# Antibody contacts along a strand of an NAD(P)-binding domain-containing protein

A valine lay at the heart of this site, on a strand whose backbone was open to hydrogen bonding. It belonged to the target, an NAD(P)-binding domain-containing protein from an Acidimicrobiia bacterium, and the binder was an antibody Fv. Every structure and binding outcome described here was predicted by computation, and none was measured.

Target sequence: MDLPQRRHQCIRYPLPATRNPPPAKKRMSGPPGAGSGERPAITGPGAPGRRYRPQMPVIVVGADTELGREVAAALTARDGEVRAFVTDPSSADPLRALGIKVAVGDVSDASHIEGAAHDVFSAVLLSEAASDDRERSFAASYEEVVSAWKQGVIEAGAKRILWIGPEPMPGSLETGVECASIDSSALSAGEVASEAVRLDDLADLDNP

Starting Fv: VH: EVQLQESGPSLVKPSQTLSLTCSVTGDDIDWEPRSWIRKFPGNKLEYMGYIHYFGGTYYHPSLKSRISITRDTSKNQHYLQLSSVTTEDTATYYCANWPFDYWGEGTLVTVSA VL: DIVLTQSPATLSVTPGDSVSLSCRASQSVRKRLHWYQQKSHESPRLLIKYAKKLQSGIPSRFSGSGSGTDFTLSINSVETEDFGMYFCQQSYGKISTFGGGTKLEIK

Backbone model:
């Protein structure tokens, strides 16, 4: 019975303090540009510059929480569609004023999550929205809400889950979806938002 | 203010396809699930199906072979098509949003030879 | 499909009476059970979400209770404007379903 050993735990940020690595070469900064060319990057002519990830939407589940609003707002600093998922319709207009696409739905309903997450690259999941007592009066447990979120975003074909909360995401994530976890108890709201943007920008979640 | 309005024929012959339009104002149809519900004579309601935020659909199993729900986001409209109708499809047809706060006025469709 | 059975089919009352309408599900729907009112010539109106959450603008004489398979809509001191049809709806299954309705009519 090897199921517990096959489960992936999302890398949790900030990383524990590490010793300075040996002076192994980082993937090096390239040599200085040759002589006369002032190419801004080593991208080929006529092609778009190298991108961190495919240009696909990002969705923030729990965007009607204080931390979720800050994360969603920070994500708007980049090109691409930012979506918010809220249950309270009164949260929608302030987010829409920032250029965010706001889906209104039942946060505990996997089919609503799946529908809103259509074609997203990353799903940012705010744990507070799963543990809100108002929402839990409509769902059996925090764990059932989180299970519904995972089911919904996986069925929608999301490539990445970014979990935000004071505790790691409960349960396992077994297949084809990258994940990272941001410790909201160890970081300020601004730092959480900056980390979410950084992790969403990555082409893949490499081990640092 | 959100408003929903059904439109389409009030009389359809058996074996034809029933086509209805729901026009939405004051809201963007991409961002809430959009449903079709019908009420039969005798006050029985049937949830027919819905189209999700970006085009995914779910249909009542008894209708799955005959129903299509589609949308045109540039017109802010969504559509119901029900093929091969019989007199048993005579009903008042409604469109509604989630969280089901807003319903259209309903349109009576009679299927009769 | 999850079947919702409403009883009674018709309830005849005098204004001022207090009444209870029953909705029973064929399997647990947890708290994902909603109540609607439909008066003649009107569209359905949402009264209660998630078994017991009274919606904004609905009079406090309406209340809901239950979870799992057995649910009740209560109207304390029925008013003349309350006569009409009442439906329950479940949103637990992938496809939502409605109950057969209870007609509340004047005695």
């Amino acid at each position: 019975m090897d199921l517990p050993q096959r489960r992936h735990q999302c890398i949790r940020y900030p990383l524990p303090a590490t010793r300075n690595p040996p002076p192994a070469k980082k993937r090096m900064s390239g040599p200085p540009g040759a002589g006369s060319g002032e190419r801004p990057a080593i991208t080929g002519p006529g092609a778009p510059g190298r991108r961190y990830r495919p240009q696909m939407p990002v969705i923030v589940v729990g965007a009607d929480t204080e931390l979720g609003r800050e994360v969603a707002a920070a994500l708007t600093a980049r090109d691409g569609e930012v979506r918010a998922f809220v249950t309270d319709p009164s949260s929608a207009d302030p987010l829409r004023a920032l250029g965010i696409k706001v889906a209104v739905g039942d946060v505990s309903d996997a089919s609503h999550i799946e529908g809103a997450a259509h074609d997203v690259f990353s799903a940012v999941l705010l744990s507070e929205a799963a543990s809100d007592d108002r929402e839990r009066s409509f769902a059996a447990s925090y764990e059932e809400v989180v299970s519904a979120w995972k089911q919904g975003v996986i069925e929608a074909g999301a490539k990445r889950i970014l979990w935000i909360g004071p505790e790691p995401m409960p349960g396992s994530l077994e297949t084809g979806v990258e994940c990272a976890s941001i410790d909201s108890s160890a970081l300020s709201a601004g730092e959480v938002a900056s980390e979410a943007v950084r992790l969403d920008d990555l082409a893949d979640l490499d081990n640092p | 203010e959100v408003q929903l309005q059904e439109s389409g024929p009030s009389l359809v012959k058996p074996s034809q396809t029933l086509s209805l339009t729901c026009s939405v104002t004051g809201d963007d149809i991409d961002w809430e699930p959009r449903s079709w519900i019908r009420k039969f004579p005798g006050n029985k309601l049937e949830y027919m199906g819905y189209i999700h935020y970006f085009g995914g659909t779910y249909y009542h199993p008894s209708l799955k072979s005959r129903i299509s729900i589609t949308r045109d986001t540039s017109k802010n409209q969504h559509y119901l098509q029900l093929s091969s109708v019989t007199t048993e499809d005579t009903a008042t047809y409604y469109c509604a949003n989630w969280p089901f706060d807003y319903w259209g006025e309903g349109t009576l469709v009679t299927v009769s030879a | 499909d999850i079947v919702l059975t409403q009883s009674p089919a018709t309830l005849s009352v005098t204004p001022g009476d207090s009444v209870s309408l029953s909705c029973r599900a064929s399997q647990s729907v947890r708290k994902r059970l909603h109540w609607y009112q439909q008066k003649s010539h009107e569209s359905p109106r949402l009264l209660i979400k998630y078994a017991k959450k009274l919606q904004s603008g609905i009079p406090s004489r309406f209340s809901g209770s239950g979870s799992g398979t057995d649910f009740t809509l209560s109207i304390n001191s029925v008013e003349t404007e309350d006569f009409g049809m009442y439906f329950c709806q479940q949103s637990y299954g992938k496809i939502s379903t409605f109950g057969g309705g209870t007609k509340l009519e004047i005695k």

Numbering is sequential along each chain. Binder residues are marked heavy or light, and all others are the target's. Each step modified the incumbent, meaning the best design so far.

At the start, heavy Trp31, Tyr53 and Trp98 gathered around that valine, Val104. The light chain reached the loop residues Asp106, Asp109 and Phe138.

## Heavy CDR2 and its neighbours

In step 1, the binder carrying heavy Y53F/light R32W was computed to bind far less well than the incumbent. Heavy Tyr53 had nestled among Phe85, Ala103, His112, Gly115 and Ala116 and hydrogen-bonded to the Val104 backbone, while light Arg32 had formed salt bridges with Asp106 and Asp109. The variant could not be placed reliably. Losing either the hydroxyl or the charge may have been costly.

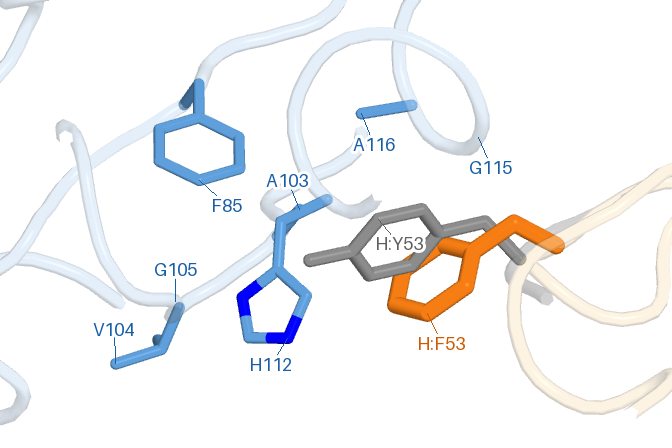
Heavy Y53F, with the old side chain gray, the new one orange, and target residues including Phe85, Val104 and His112 blue. In every panel, a dashed line is a polar contact in that particular model; only those that persist from model to model count as bonds in the text.

In step 2, heavy Y53M/F54W looked like a worse binder than the incumbent in the prediction. Heavy Phe54 had rested against Arg83, Ala116 and His118, next to heavy Tyr53. No dependable pose emerged to show whether the flexible methionine or the larger tryptophan was responsible.

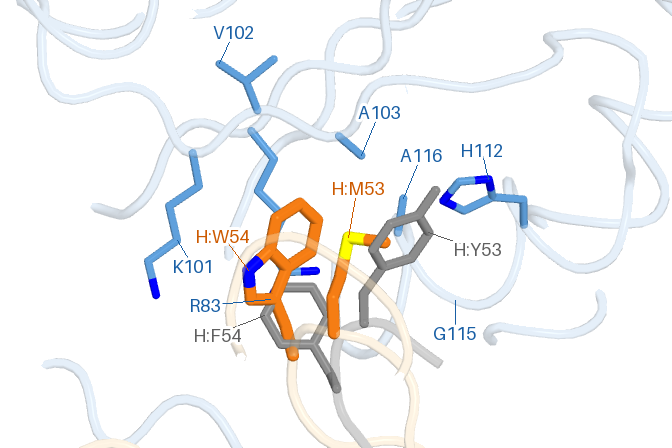
Heavy Y53M/F54W beside Arg83, Ala103, His112 and Ala116.

With heavy P33D in step 3, the modelled hold on the target was far weaker. The proline had only grazed Val104 and His112, and the variant's placement was uncertain, so contacts did not explain the drop. Proline may have shaped the loop, or a carboxylate may have been unwelcome near the valine.

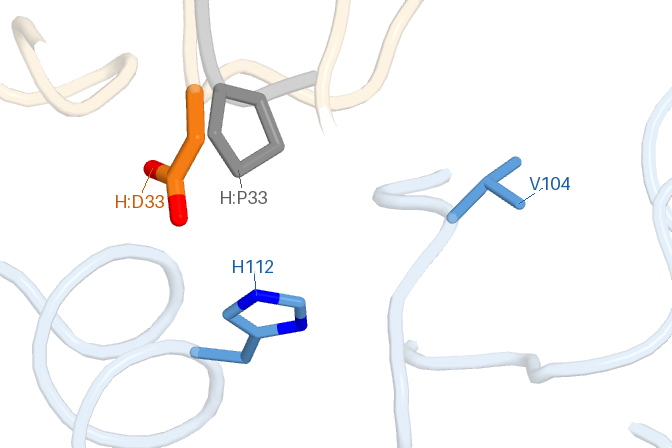
Heavy P33D, overlaid on the incumbent's pose, near Val104 and His112.

Step 4, heavy F54M, compared very unfavorably with the incumbent in computed binding. No trustworthy pose showed what became of the contacts with Arg83, Ala116 and His118. Because methionine is also hydrophobic, the result suggested that the flat, rigid shape of the ring mattered.

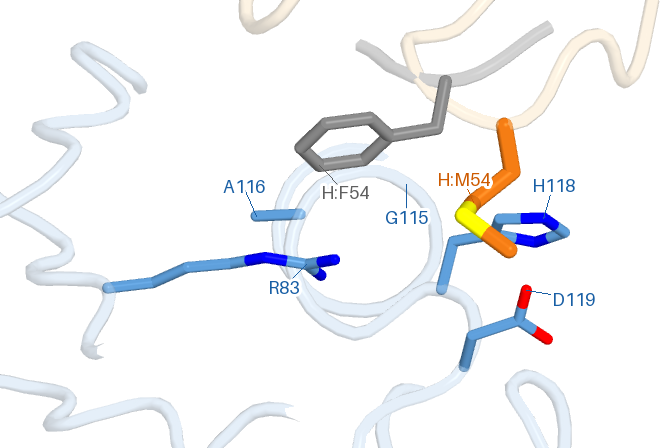
Heavy F54M, overlaid on the incumbent's pose, near Arg83, Ala116 and His118.

In step 5, heavy Y53R/light R32Q looked neither better nor worse in predicted binding, and the incumbent stayed. The pose shifted, with heavy Arg53 close to the like charge of Arg96, and heavy Trp31 traded its backbone bond to Val104 for packing. Light Gln32 hydrogen-bonded to Asp109 and, along with light Lys31, met Phe138. Gains and losses may have cancelled.

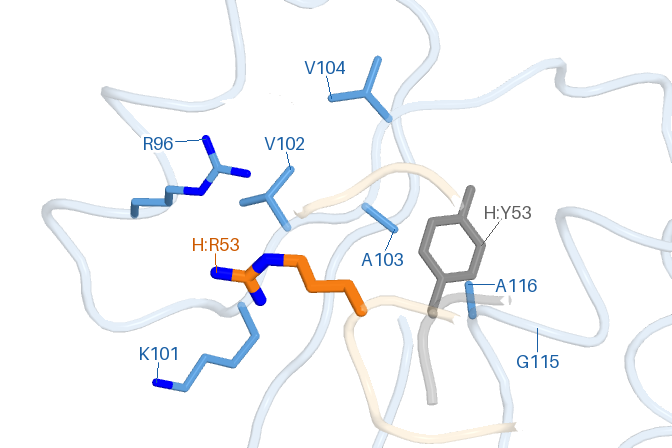
Heavy Y53R with Arg96 and the strand from Lys101 to Val104.

With heavy F54S/light K31R in step 6, the predicted hold was much weaker. Light Lys31 had made no lasting contact, and the variant had no reliable pose. Given step 4, removal of the heavy Phe54 ring was the likelier cause, although this pair did not isolate it.

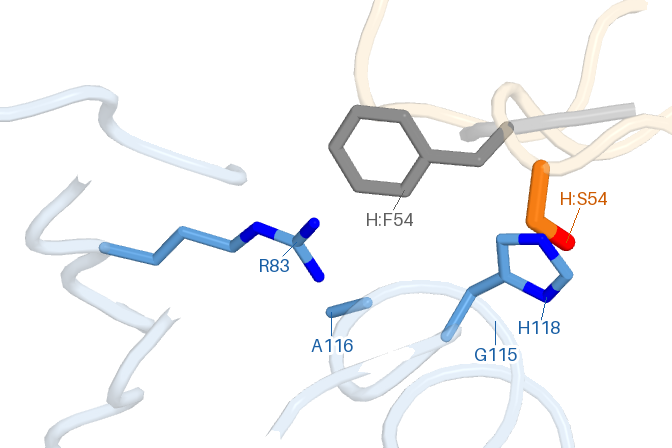
Heavy F54S, overlaid on the incumbent's pose, near Arg83, Ala116 and His118.

## Heavy CDR1 and the strand

In step 7, the binder carrying heavy W31S/light R32M was computed to bind far better, and it became the incumbent. Heavy Trp31 had lain across Arg83 and Lys101 to Ala103. In a shifted pose, heavy Ser31 kept the backbone bond to Val104 and added hydrogen bonds to Arg96 and the Val102 backbone, while heavy Asp28 gained a salt bridge with Arg96.

Light Met32 gave up the arginine's salt bridges and lay against Asp109 and Phe138, and light Lys31 replaced light Lys53 on that ring. A small polar residue may have let the heavy loop fit the strand more closely, while methionine suited the aromatic surface. Neither substitution could be credited alone.

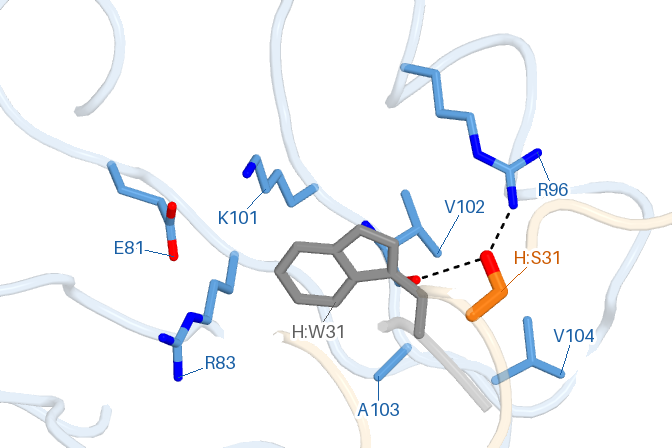
Heavy W31S with Arg83, Arg96, Val102 and Val104.

In step 8, heavy D30Y looked like a worse binder than the incumbent in the model. The aspartate had only brushed Lys101 and Val102, and the tyrosine came no closer than a brush with Arg96 and Val102. These contacts explained little, though a negative charge may have suited the basic surroundings.

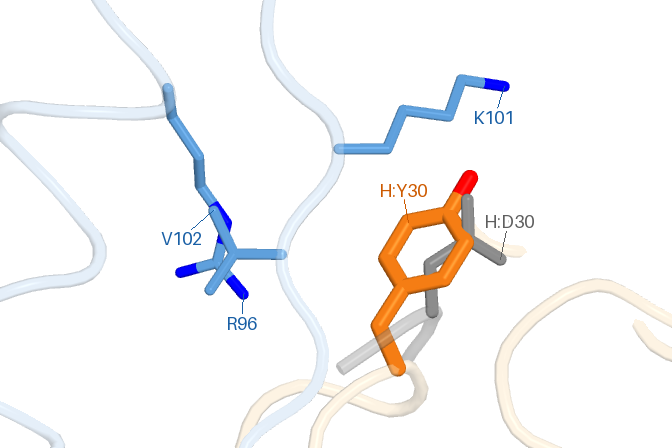
Heavy D30Y near Arg96, Lys101 and Val102.

With heavy E32Y in step 9, the predicted hold was stronger, and the substitution was carried forward. Glutamate had hardly reached Val104, whereas tyrosine packed against it. An aromatic ring probably made a better cover for the nonpolar valine than a carboxylate did.

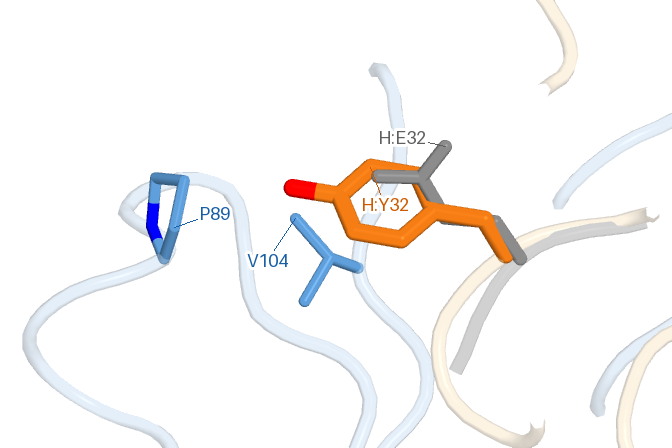
Heavy E32Y beside Pro89 and Val104.

## Heavy CDR3, light CDR2 and the acidic loop

In step 10, heavy W98N/P99F compared favorably in computed binding and became the incumbent. Heavy Trp98 had leaned on His112, while heavy Pro99 had no stable contact. Afterwards heavy Asn98 made none, and heavy Phe99 covered Gly105, Asp106 and His112. Moving the ring one position along seemed to improve its reach, although the substitutions were not tested separately.

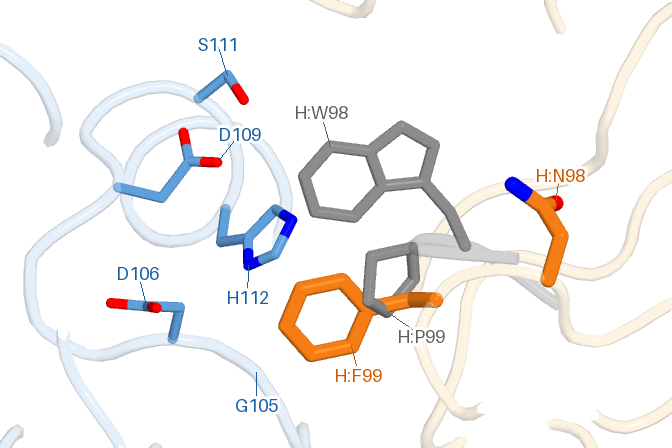
Heavy W98N/P99F with Gly105, Asp106 and His112.

In step 11, light Y50I was predicted to be a far worse binder than the incumbent. The tyrosine had touched Asp106, Asp109 and Phe138 and hydrogen-bonded to Asp109. Isoleucine reached only Ser137 and Phe138, while heavy Phe99 lost Asp106 and light Met32 lost Asp109. A short branched chain without a hydroxyl apparently could not span the acidic loop and Phe138.

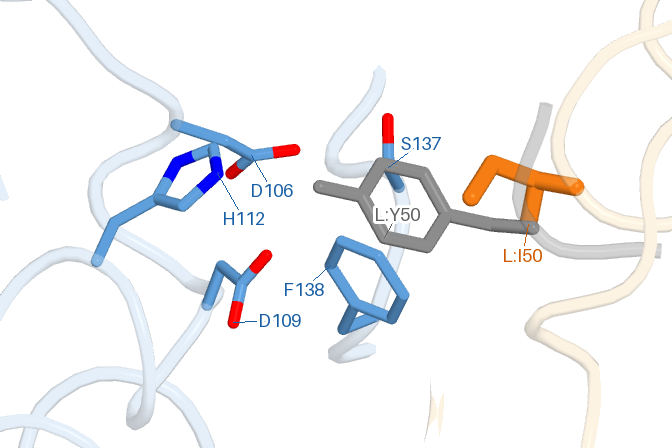
Light Y50I with Asp106, Asp109, Ser137 and Phe138.

## Around Arg96 and Phe138

With heavy S31V in step 12, the modelled hold was weaker. Valine kept the backbone bond to Val104 and packed against the strand, but lost the serine's hydrogen bonds to Arg96 and Val102. Heavy Asp30 gained a salt bridge with Arg96, while heavy Tyr53 left Phe85 and heavy Phe99 left Asp106. The hydroxyl seemed worth more here than added nonpolar surface.

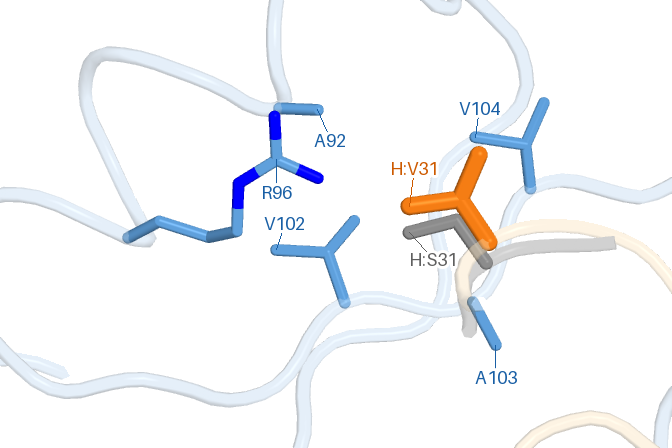
Heavy S31V with Arg96, Val102 and Val104.

In step 13, the binder carrying light K31R/Q55E was computed to bind less well than the incumbent. Light Arg31 stayed on Phe138 and added a salt bridge with Glu144, and light position 55 made no persistent contact in either form. However, heavy Phe99 lost Asp106, and light Lys53 lost a hydrogen bond to the Glu135 backbone. The new glutamate may have acted indirectly.

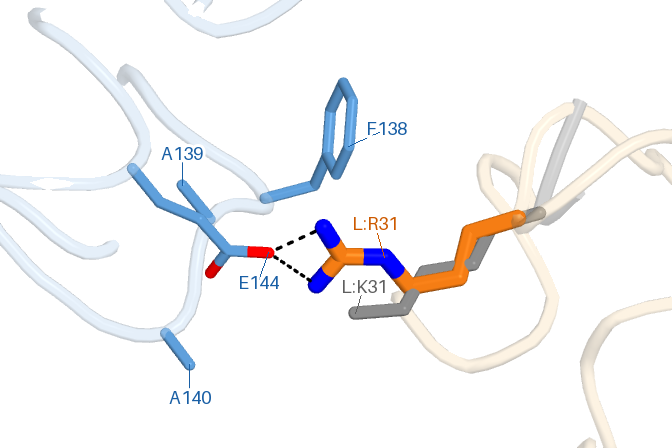
Light K31R with Phe138, Ala139, Ala140 and Glu144.

In step 14, heavy D28E looked like neither a better nor a worse binder in the prediction and was not kept. Glutamate still lay against Arg96, but the salt bridge went, as did the bond from light Lys53 to Glu135. Neither interaction therefore appeared decisive.

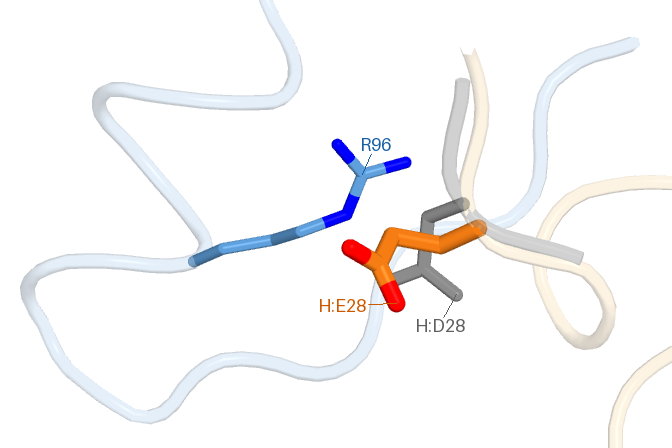
Heavy D28E beside Arg96.

With heavy D28Y/light K31R in step 15, the predicted hold was about the same, and the incumbent stayed. Heavy Tyr28 rested on Arg96 without a salt bridge, while light Arg31 again paired with Glu144. The changes may have offset each other, or both charge pairs may have counted for little. This hinted, without proof, that light Q55E had caused the loss in step 13.

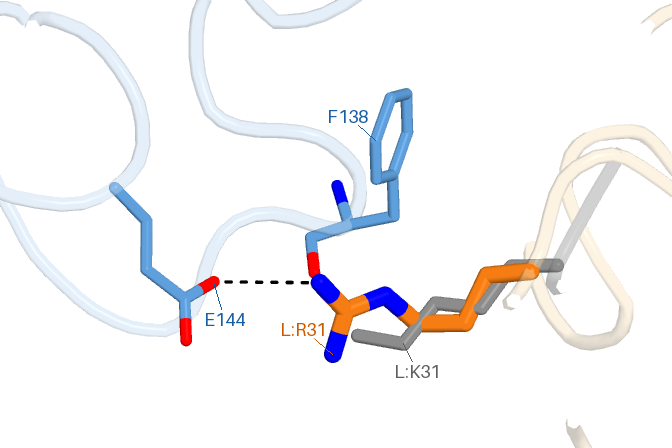
Light K31R beside Phe138 and Glu144.

## The helix at Gly115

Step 16, heavy H52N, compared unfavorably with the incumbent in computed binding. Both side chains touched Gly115, so the direct contact did not explain the result. Heavy Tyr53 lost Phe85, heavy Phe99 lost Asp106, and light Lys53 exchanged its Glu135 bond for contact with Ser137. The histidine ring may have helped position its neighbours.

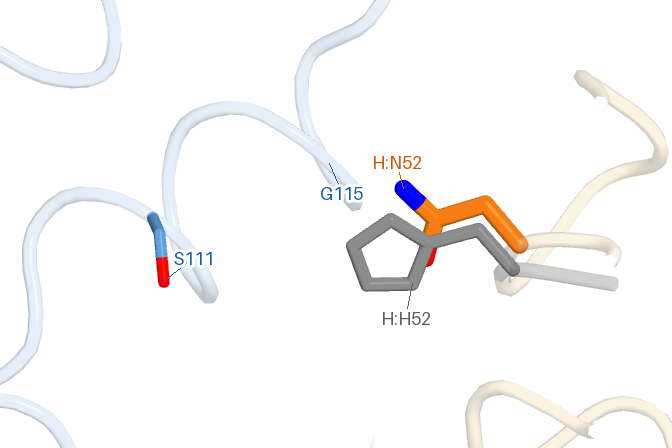
Heavy H52N near Ser111 and Gly115.

## The whole interface

The best design came from step 10 and carried heavy W31S/E32Y/W98N/P99F with light R32M. It was predicted to bind far better than the starting Fv, with a confidently modelled interface.

Final Fv: VH: EVQLQESGPSLVKPSQTLSLTCSVTGDDIDSYPRSWIRKFPGNKLEYMGYIHYFGGTYYHPSLKSRISITRDTSKNQHYLQLSSVTTEDTATYYCANNFFDYWGEGTLVTVSA VL: DIVLTQSPATLSVTPGDSVSLSCRASQSVRKMLHWYQQKSHESPRLLIKYAKKLQSGIPSRFSGSGSGTDFTLSINSVETEDFGMYFCQQSYGKISTFGGGTKLEIK

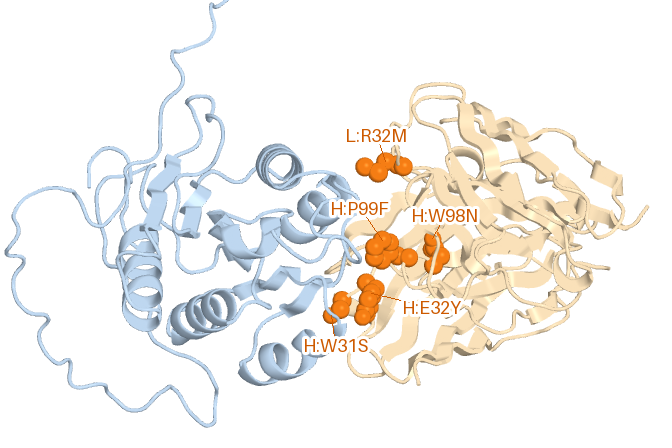
The final complex, with the target pale blue, the binder pale orange, and side chains that differ from the start shown as orange spheres.

Along the strand, the predictions favored a small hydrogen-bonding serine at heavy 31 and a tyrosine at heavy 32 to cover Val104. Between strand and helix they favored keeping heavy His52, Tyr53 and Phe54, although the tyrosine was never changed alone. Heavy Phe99, paired with heavy Asn98, supplied a ring over Gly105, Asp106 and His112.

On the light chain, they favored tyrosine at 50 to link the acidic loop with Phe138, and the best design had methionine at 32 beside it. Salt bridges from heavy 28 and light 31 appeared optional. The predictions argued against giving up the rings at heavy 52, heavy 54 or light 50, and against tyrosine at heavy 30, valine at heavy 31, aspartate at heavy 33 and, less certainly, glutamate at light 55.